# Substitutions in a minibinder against an RNA polymerase alpha C-terminal domain protein

The target was an RNA polymerase alpha subunit C-terminal domain-containing protein from Bacteroidota.

Target sequence, possibly a single domain: MIMNKQAQTHPIATLETTVEFREACRKHGFETFEELLEIQSEDLTGKYCFSMHNLMEFVEIARKLGLEDEIKEGDWW

Starting minibinder: QIYENLSPEQKALIREFIDFMEEAFRKGLVSDLLIRLLKRSFEKKFKEAGIPEYVFESVGYLIDKLLEEYLKAQ

All structures and binding changes were computed predictions, not laboratory measurements.

## Helix 1 and the start of helix 2

The first mutant carried p.Phe20Trp and p.Glu23Gln in binder helix 1. Phe20 had rested on target Met52, His53 and Met56, and Glu23 had hydrogen-bonded to that histidine. Predicted binding went down. No reliable pose emerged, but tryptophan may have been too bulky.

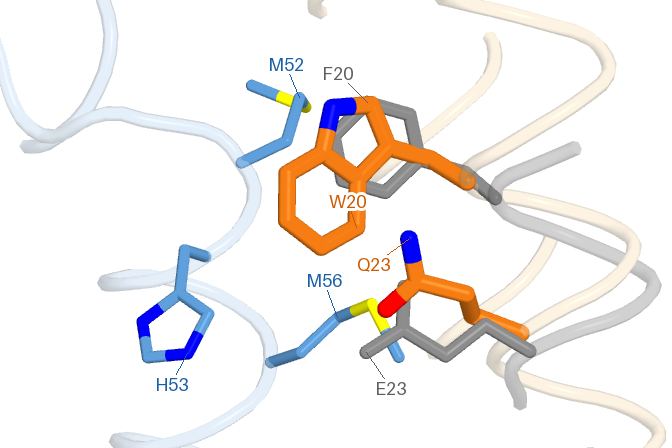
Binder p.Phe20Trp and p.Glu23Gln (old side chains gray, new orange) with target Met52, His53 and Met56 (blue). In every panel, a dashed line is a polar contact in that particular model; the text goes by what most predictions agree on, which may be fewer bonds.

Next, p.Glu23Tyr was paired with p.Leu33Tyr, replacing a helix 2 leucine that lay against target Glu68, Ile71 and Glu73. In the reference, still the starting design, the pair seemed unfavorable to predicted binding. The complex was too uncertain to explain why.

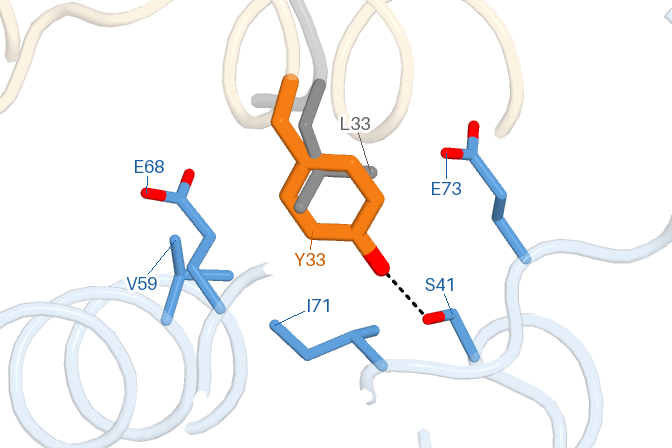
Binder p.Leu33Tyr with target Glu68, Ile71 and Glu73.

## Along helix 2

The substitutions p.Leu33Met and p.Leu37Lys changed that leucine and another, which touched target Ser41 and Glu73. Versus the reference, the mutant was predicted to bind about equally well, and was not kept. Lys37 hydrogen-bonded to target Ser41 and the backbone of Lys72 to Gly74, perhaps offsetting bonds lost to target His53 and Arg63.

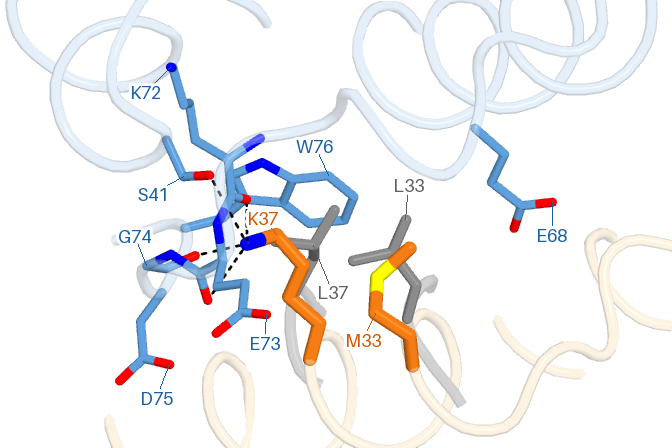
Binder p.Leu37Lys and p.Leu33Met with target Ser41, Glu68, Glu73 and Trp76.

Then came p.Arg40Lys and p.Ser41Ala. Binder Arg40 had formed a salt bridge and a backbone hydrogen bond with target Glu73, while binder Ser41 touched target Met52. This mutant was expected to bind more avidly, and became the reference. Lys40 kept the salt bridge, and both new residues reached target Trp76. Added nonpolar contact plausibly helped, though neither substitution was tested alone.

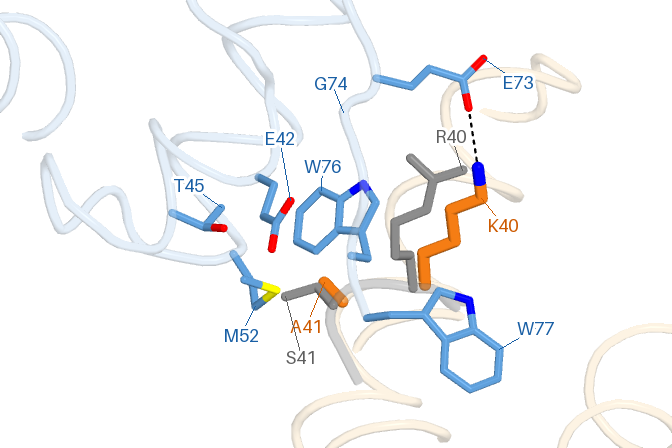
Binder p.Arg40Lys and p.Ser41Ala with target Met52, Glu73 and Trp76.

Another mutant revisited two positions with p.Phe20Gln and p.Leu33Lys, adding p.Lys45Asp and p.Lys47Met. Lys45 had leaned on target Met52, and Lys47 had grazed target Trp77. Relative to the reference, modelled binding was worse. Gln20 and Lys33 made hydrogen bonds, but Gln20 lost target Met56 and Asp45 scarcely reached target Met52, suggesting that covering the methionines mattered more.

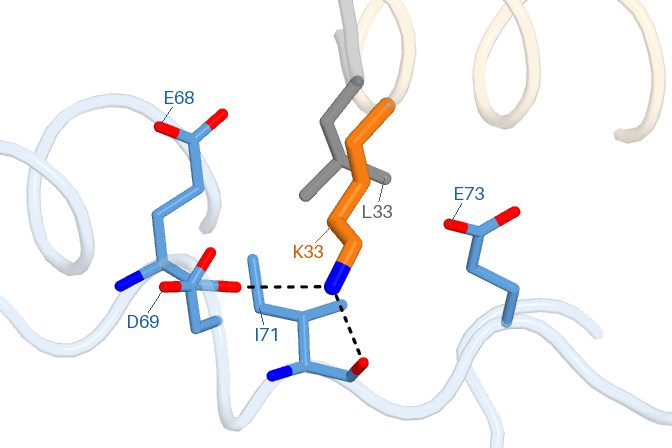
Binder p.Leu33Lys with target Glu68, Asp69, Ile71 and Glu73.

The pair p.Leu37Asn and p.Lys47Val replaced the leucine now touching target Ser41, Glu73 and Trp76, along with the peripheral lysine. The computed consequence for complex formation was a large loss. No dependable pose was found; asparagine, polar and a poor helix former, may have undermined packing.

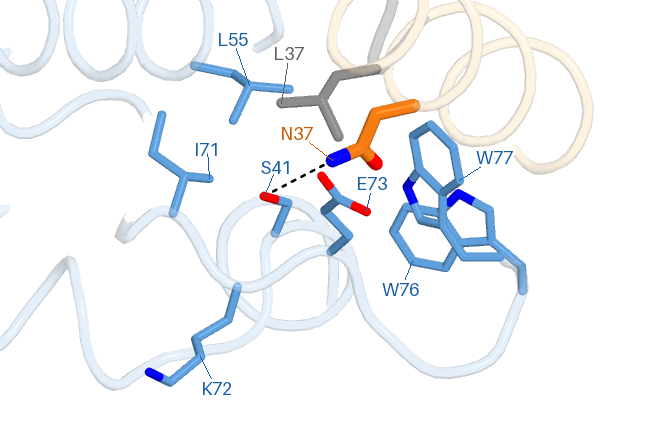
Binder p.Leu37Asn with target Ser41, Leu55, Glu73 and Trp76.

With p.Leu33Ala and p.Leu34Phe, one leucine shrank while its neighbor, seated on target Met56 and Val59, grew. Predicted binding went down. Phe34 kept both partners, but Ala33 lost target Glu68 and Ile71, which new packing elsewhere apparently failed to repay.

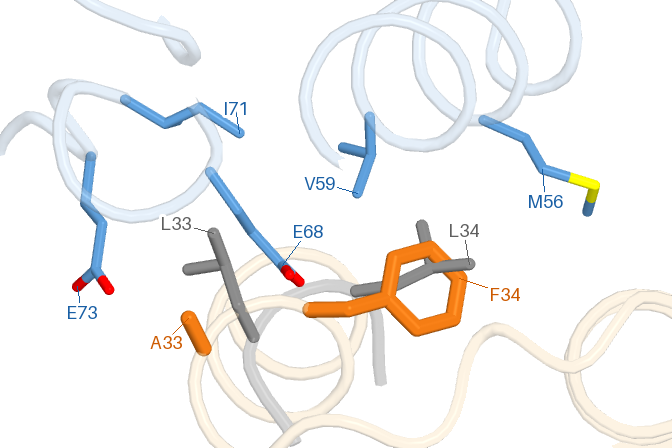
Binder p.Leu34Phe and p.Leu33Ala with target Met56, Val59, Glu68 and Ile71.

## The loop and its flanking helices

The loop substitution p.Leu29Gln, where leucine had covered target Met56 and Glu60, came with p.Leu37Arg. Placed in the reference, they seemed strongly unfavorable to modelled binding. The binder could not be placed reliably, so the cause stayed unclear. Charge alone was a weak explanation, since Lys37 had been tolerated.

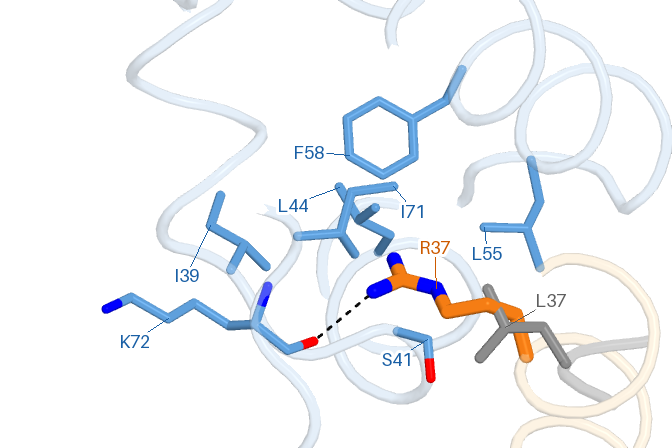
Binder p.Leu37Arg with target Ser41, Leu55, Phe58 and Ile71.

Next were p.Ser31Gly, p.Lys40Glu, p.Lys44Tyr and p.Lys45Leu. Loop residue Ser31 had hydrogen-bonded to target Glu68, Lys40 and Lys44 had salt-bridged target Glu73 and Glu42 respectively, and Lys45 had touched target Met52. Versus the reference, predicted binding was far worse. The hydrogen bond and both bridges vanished, and Glu40 sat near target Glu73, probably repelling it.

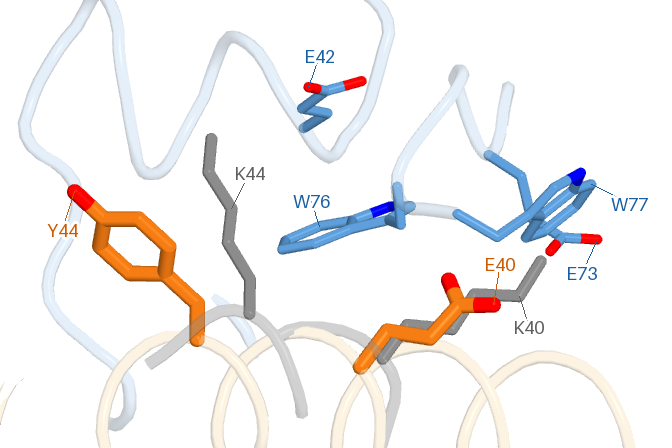
Binder p.Lys40Glu and p.Lys44Tyr with target Glu42, Glu73, Trp76 and Trp77.

The pair p.Leu37Ile and p.Lys44Arg altered the leucine beside target Ser41, Glu73 and Trp76 and the lysine paired with target Glu42. This binder was expected to bind far more avidly, and became the reference. Ile37 met target Leu55 and Ile71, while Arg44 kept the bridge and added a hydrogen bond to the target Glu42 backbone. Better hydrophobic fit, arginine's additional donors, or both could explain the gain.

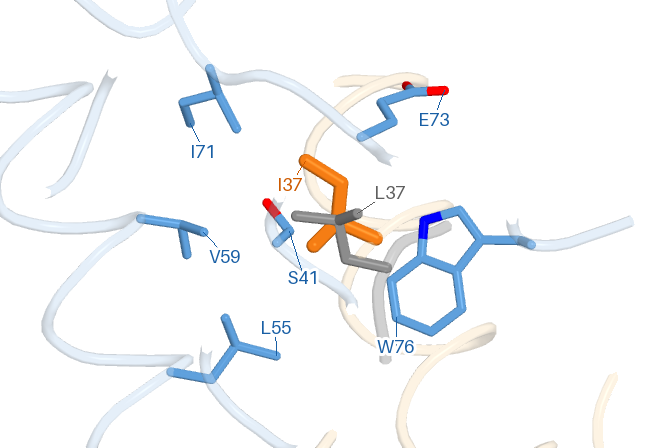
Binder p.Leu37Ile with target Leu55, Ile71 and Glu73.

A further mutant combined p.Ala24Val, p.Leu38Gly, p.Arg44Lys and p.Lys45Leu. Ala24, in helix 1, had grazed target Met56, Leu38 had rested on target Leu55 and Val59, and the basic residues had contacted target Glu42 and Met52. Relative to the reference, it was predicted to bind far worse. Val24 met target Met56, but Gly38 lost leucine's packing and positions 44 and 45 disengaged. Glycine may also have destabilized helix 2.

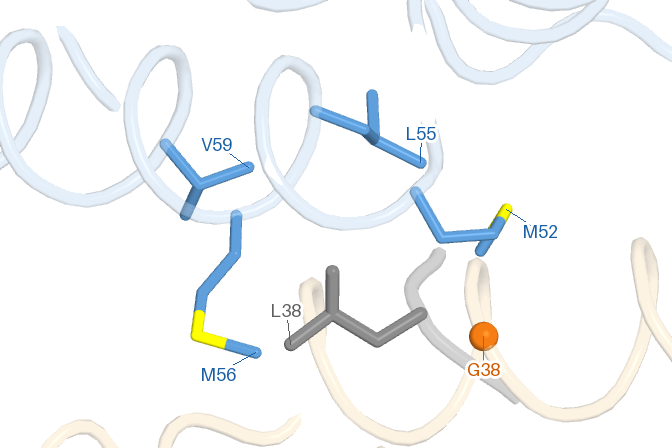
Binder p.Leu38Gly with target Met52, Leu55, Met56 and Val59.

The substitutions p.Phe20Ile, p.Leu34Ala, p.Ile37Thr and p.Glu53Lys spanned three helices. Phe20 had touched target Met52, His53 and Met56; Leu34, target Val59, Arg63 and Glu68; and Ile37, target Leu55, Ile71 and Glu73. Glu53, in helix 3, had no lasting partner. The computed consequence was a gain, and all four entered the reference.

Ile20 retained both methionines, the Ala34 backbone hydrogen-bonded to target Glu68, and Thr37 lay against target Leu55 and Val59. Lys53 contacted target Trp77 and bonded to its backbone. Positive charge may have suited the target's acidic tail, although no substitution could be credited individually.

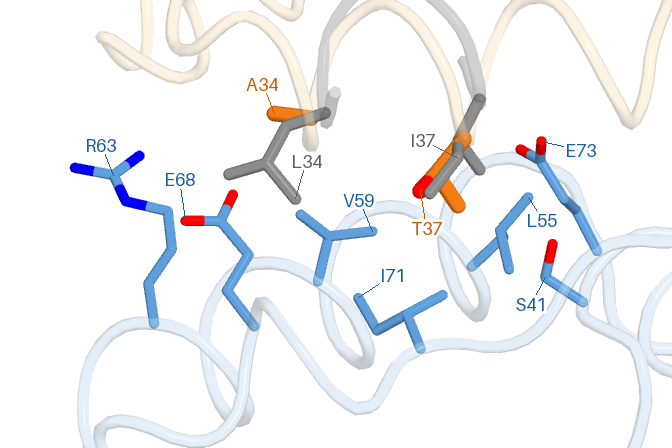
Binder p.Ile37Thr and p.Leu34Ala with target Leu55, Val59 and Glu68.

## Around the target's methionines

The pair p.Ile20Arg and p.Phe42Val replaced residues that met target Met52 from helices 1 and 2. Predicted binding fell steeply. No trustworthy pose remained, but adding charge and removing a ring plausibly spoiled this nonpolar contact.

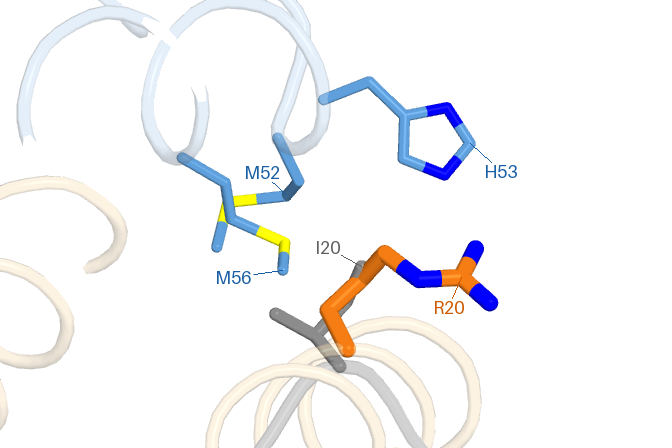
Binder p.Ile20Arg with target Met52, His53 and Met56.

Then p.Glu23Gln and p.Ala34Pro changed residues hydrogen-bonded to target His53 and Glu68, respectively. In the reference, they seemed unfavorable to computed binding. Gln23 preserved its contacts, whereas Pro34 touched target Val59 and Glu68 without the backbone bond. Proline's lack of an amide hydrogen offered one explanation, though losing Glu23's charge might also have mattered.

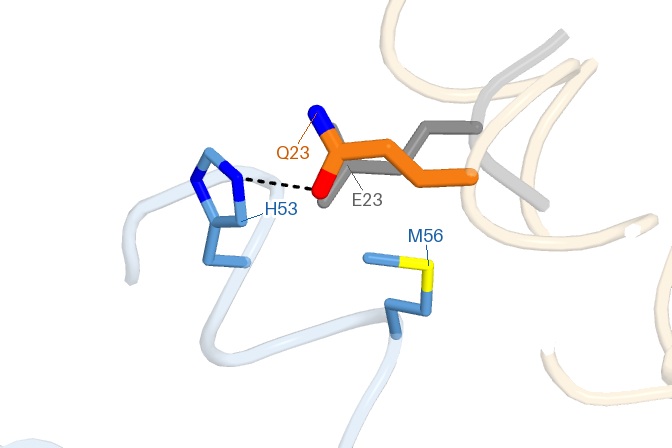
Binder p.Glu23Gln with target His53 and Met56.

Another mutant carried p.Leu29Lys, p.Ser31Thr, p.Phe42Tyr and p.Glu43Gln. Leu29 had covered target Met56, Glu60 and Arg63, Ser31 had bonded to target Glu68, Phe42 had touched target Met52, and Glu43 had engaged the target's terminal tryptophans. Versus the reference, modelled binding was worse. Tyr42 and Gln43 kept their contacts, but Lys29 disengaged and Thr31 lost the hydrogen bond, pointing tentatively to the loop.

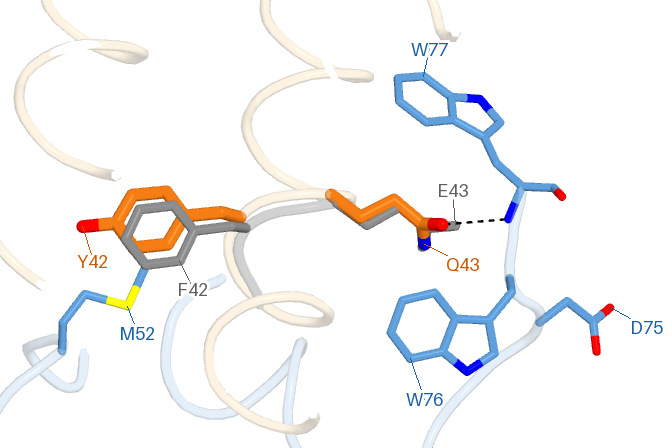
Binder p.Glu43Gln and p.Phe42Tyr with target Met52, Trp76 and Trp77.

## Helix 2 and the target's tail

The substitutions p.Leu33Trp and p.Glu43Val replaced a leucine lying on target Glu68 and Asp69 and a glutamate bonded to the target Trp77 backbone. This binder was expected to bind far less avidly than the reference. Trp33 added contact with target Glu73, but Val43 could not keep the hydrogen bond, and Ala34 lost its bond to target Glu68. Those losses probably outweighed the extra packing.

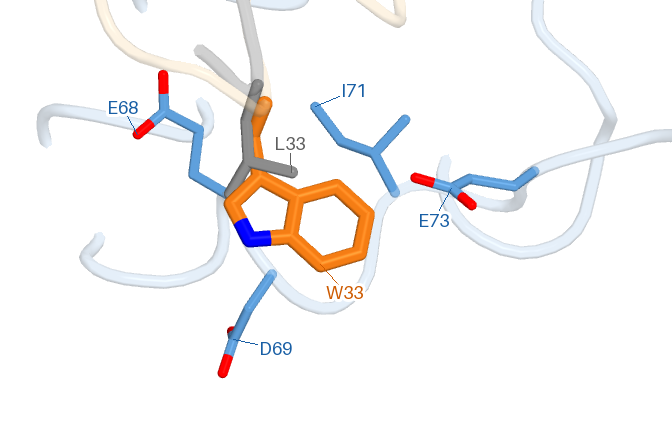
Binder p.Leu33Trp with target Glu68, Asp69, Ile71 and Glu73.

Next came p.Ala24Ile, p.Leu29Ile, p.Arg36Lys and p.Leu38Tyr. Ala24 and Leu29 had bordered target Met56, Arg36 had salt-bridged target Glu73, and Leu38 had covered target Leu55 and Met56. Relative to the reference, predicted binding was worse. Lys36 kept the bridge, and Ile24 and Tyr38 added packing. However, Ile29 only brushed the target and binder Gly28 lost its backbone bond to target Arg63, again suggesting a disturbed loop.

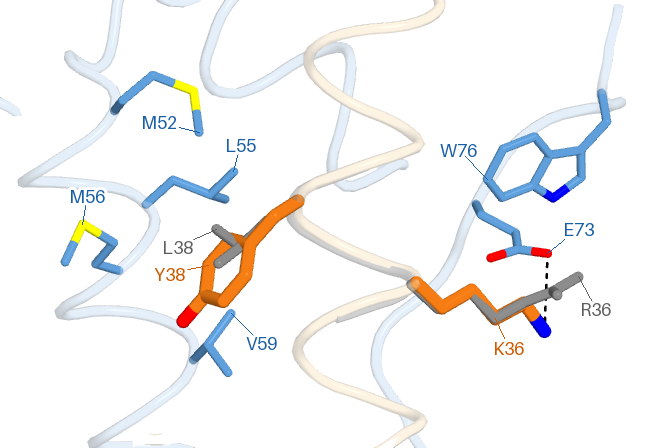
Binder p.Leu38Tyr and p.Arg36Lys with target Leu55, Met56, Val59 and Glu73.

## The whole interface

The best design carried p.Phe20Ile, p.Leu34Ala, p.Leu37Thr, p.Arg40Lys, p.Ser41Ala, p.Lys44Arg and p.Glu53Lys. It had a confidently modelled interface and was predicted to bind far better than the start.

Final sequence: QIYENLSPEQKALIREFIDIMEEAFRKGLVSDLAIRTLKKAFERKFKEAGIPKYVFESVGYLIDKLLEEYLKAQ

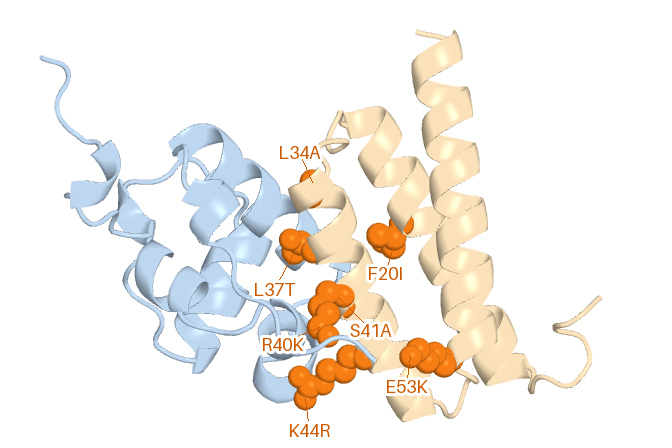
The final complex, with the target pale blue, the binder pale orange and substituted side chains as orange spheres.

The predictions favored nonpolar cover for target Met52, Leu55 and Met56, supplied by binder Ile20, Leu38, Ala41 and Phe42, with beta-branched isoleucine or threonine at position 37. They favored keeping binder Glu23 beside target His53, and Gly28, Leu29, Ser31 and the Ala34 backbone around target Arg63 and Glu68. Basic binder residues at 36, 40, 44 and 53 suited the target's acidic patches and tail, where binder Glu43 also engaged the tryptophans.

Because substitutions always came in groups, the cautions remained inferences. The predictions disfavored mutants with tryptophan or polar residues at binder position 20, replacements for Leu29 or Ser31, aromatics at 33, proline at 34, asparagine or arginine at 37, glycine at 38, or negative charge at 40.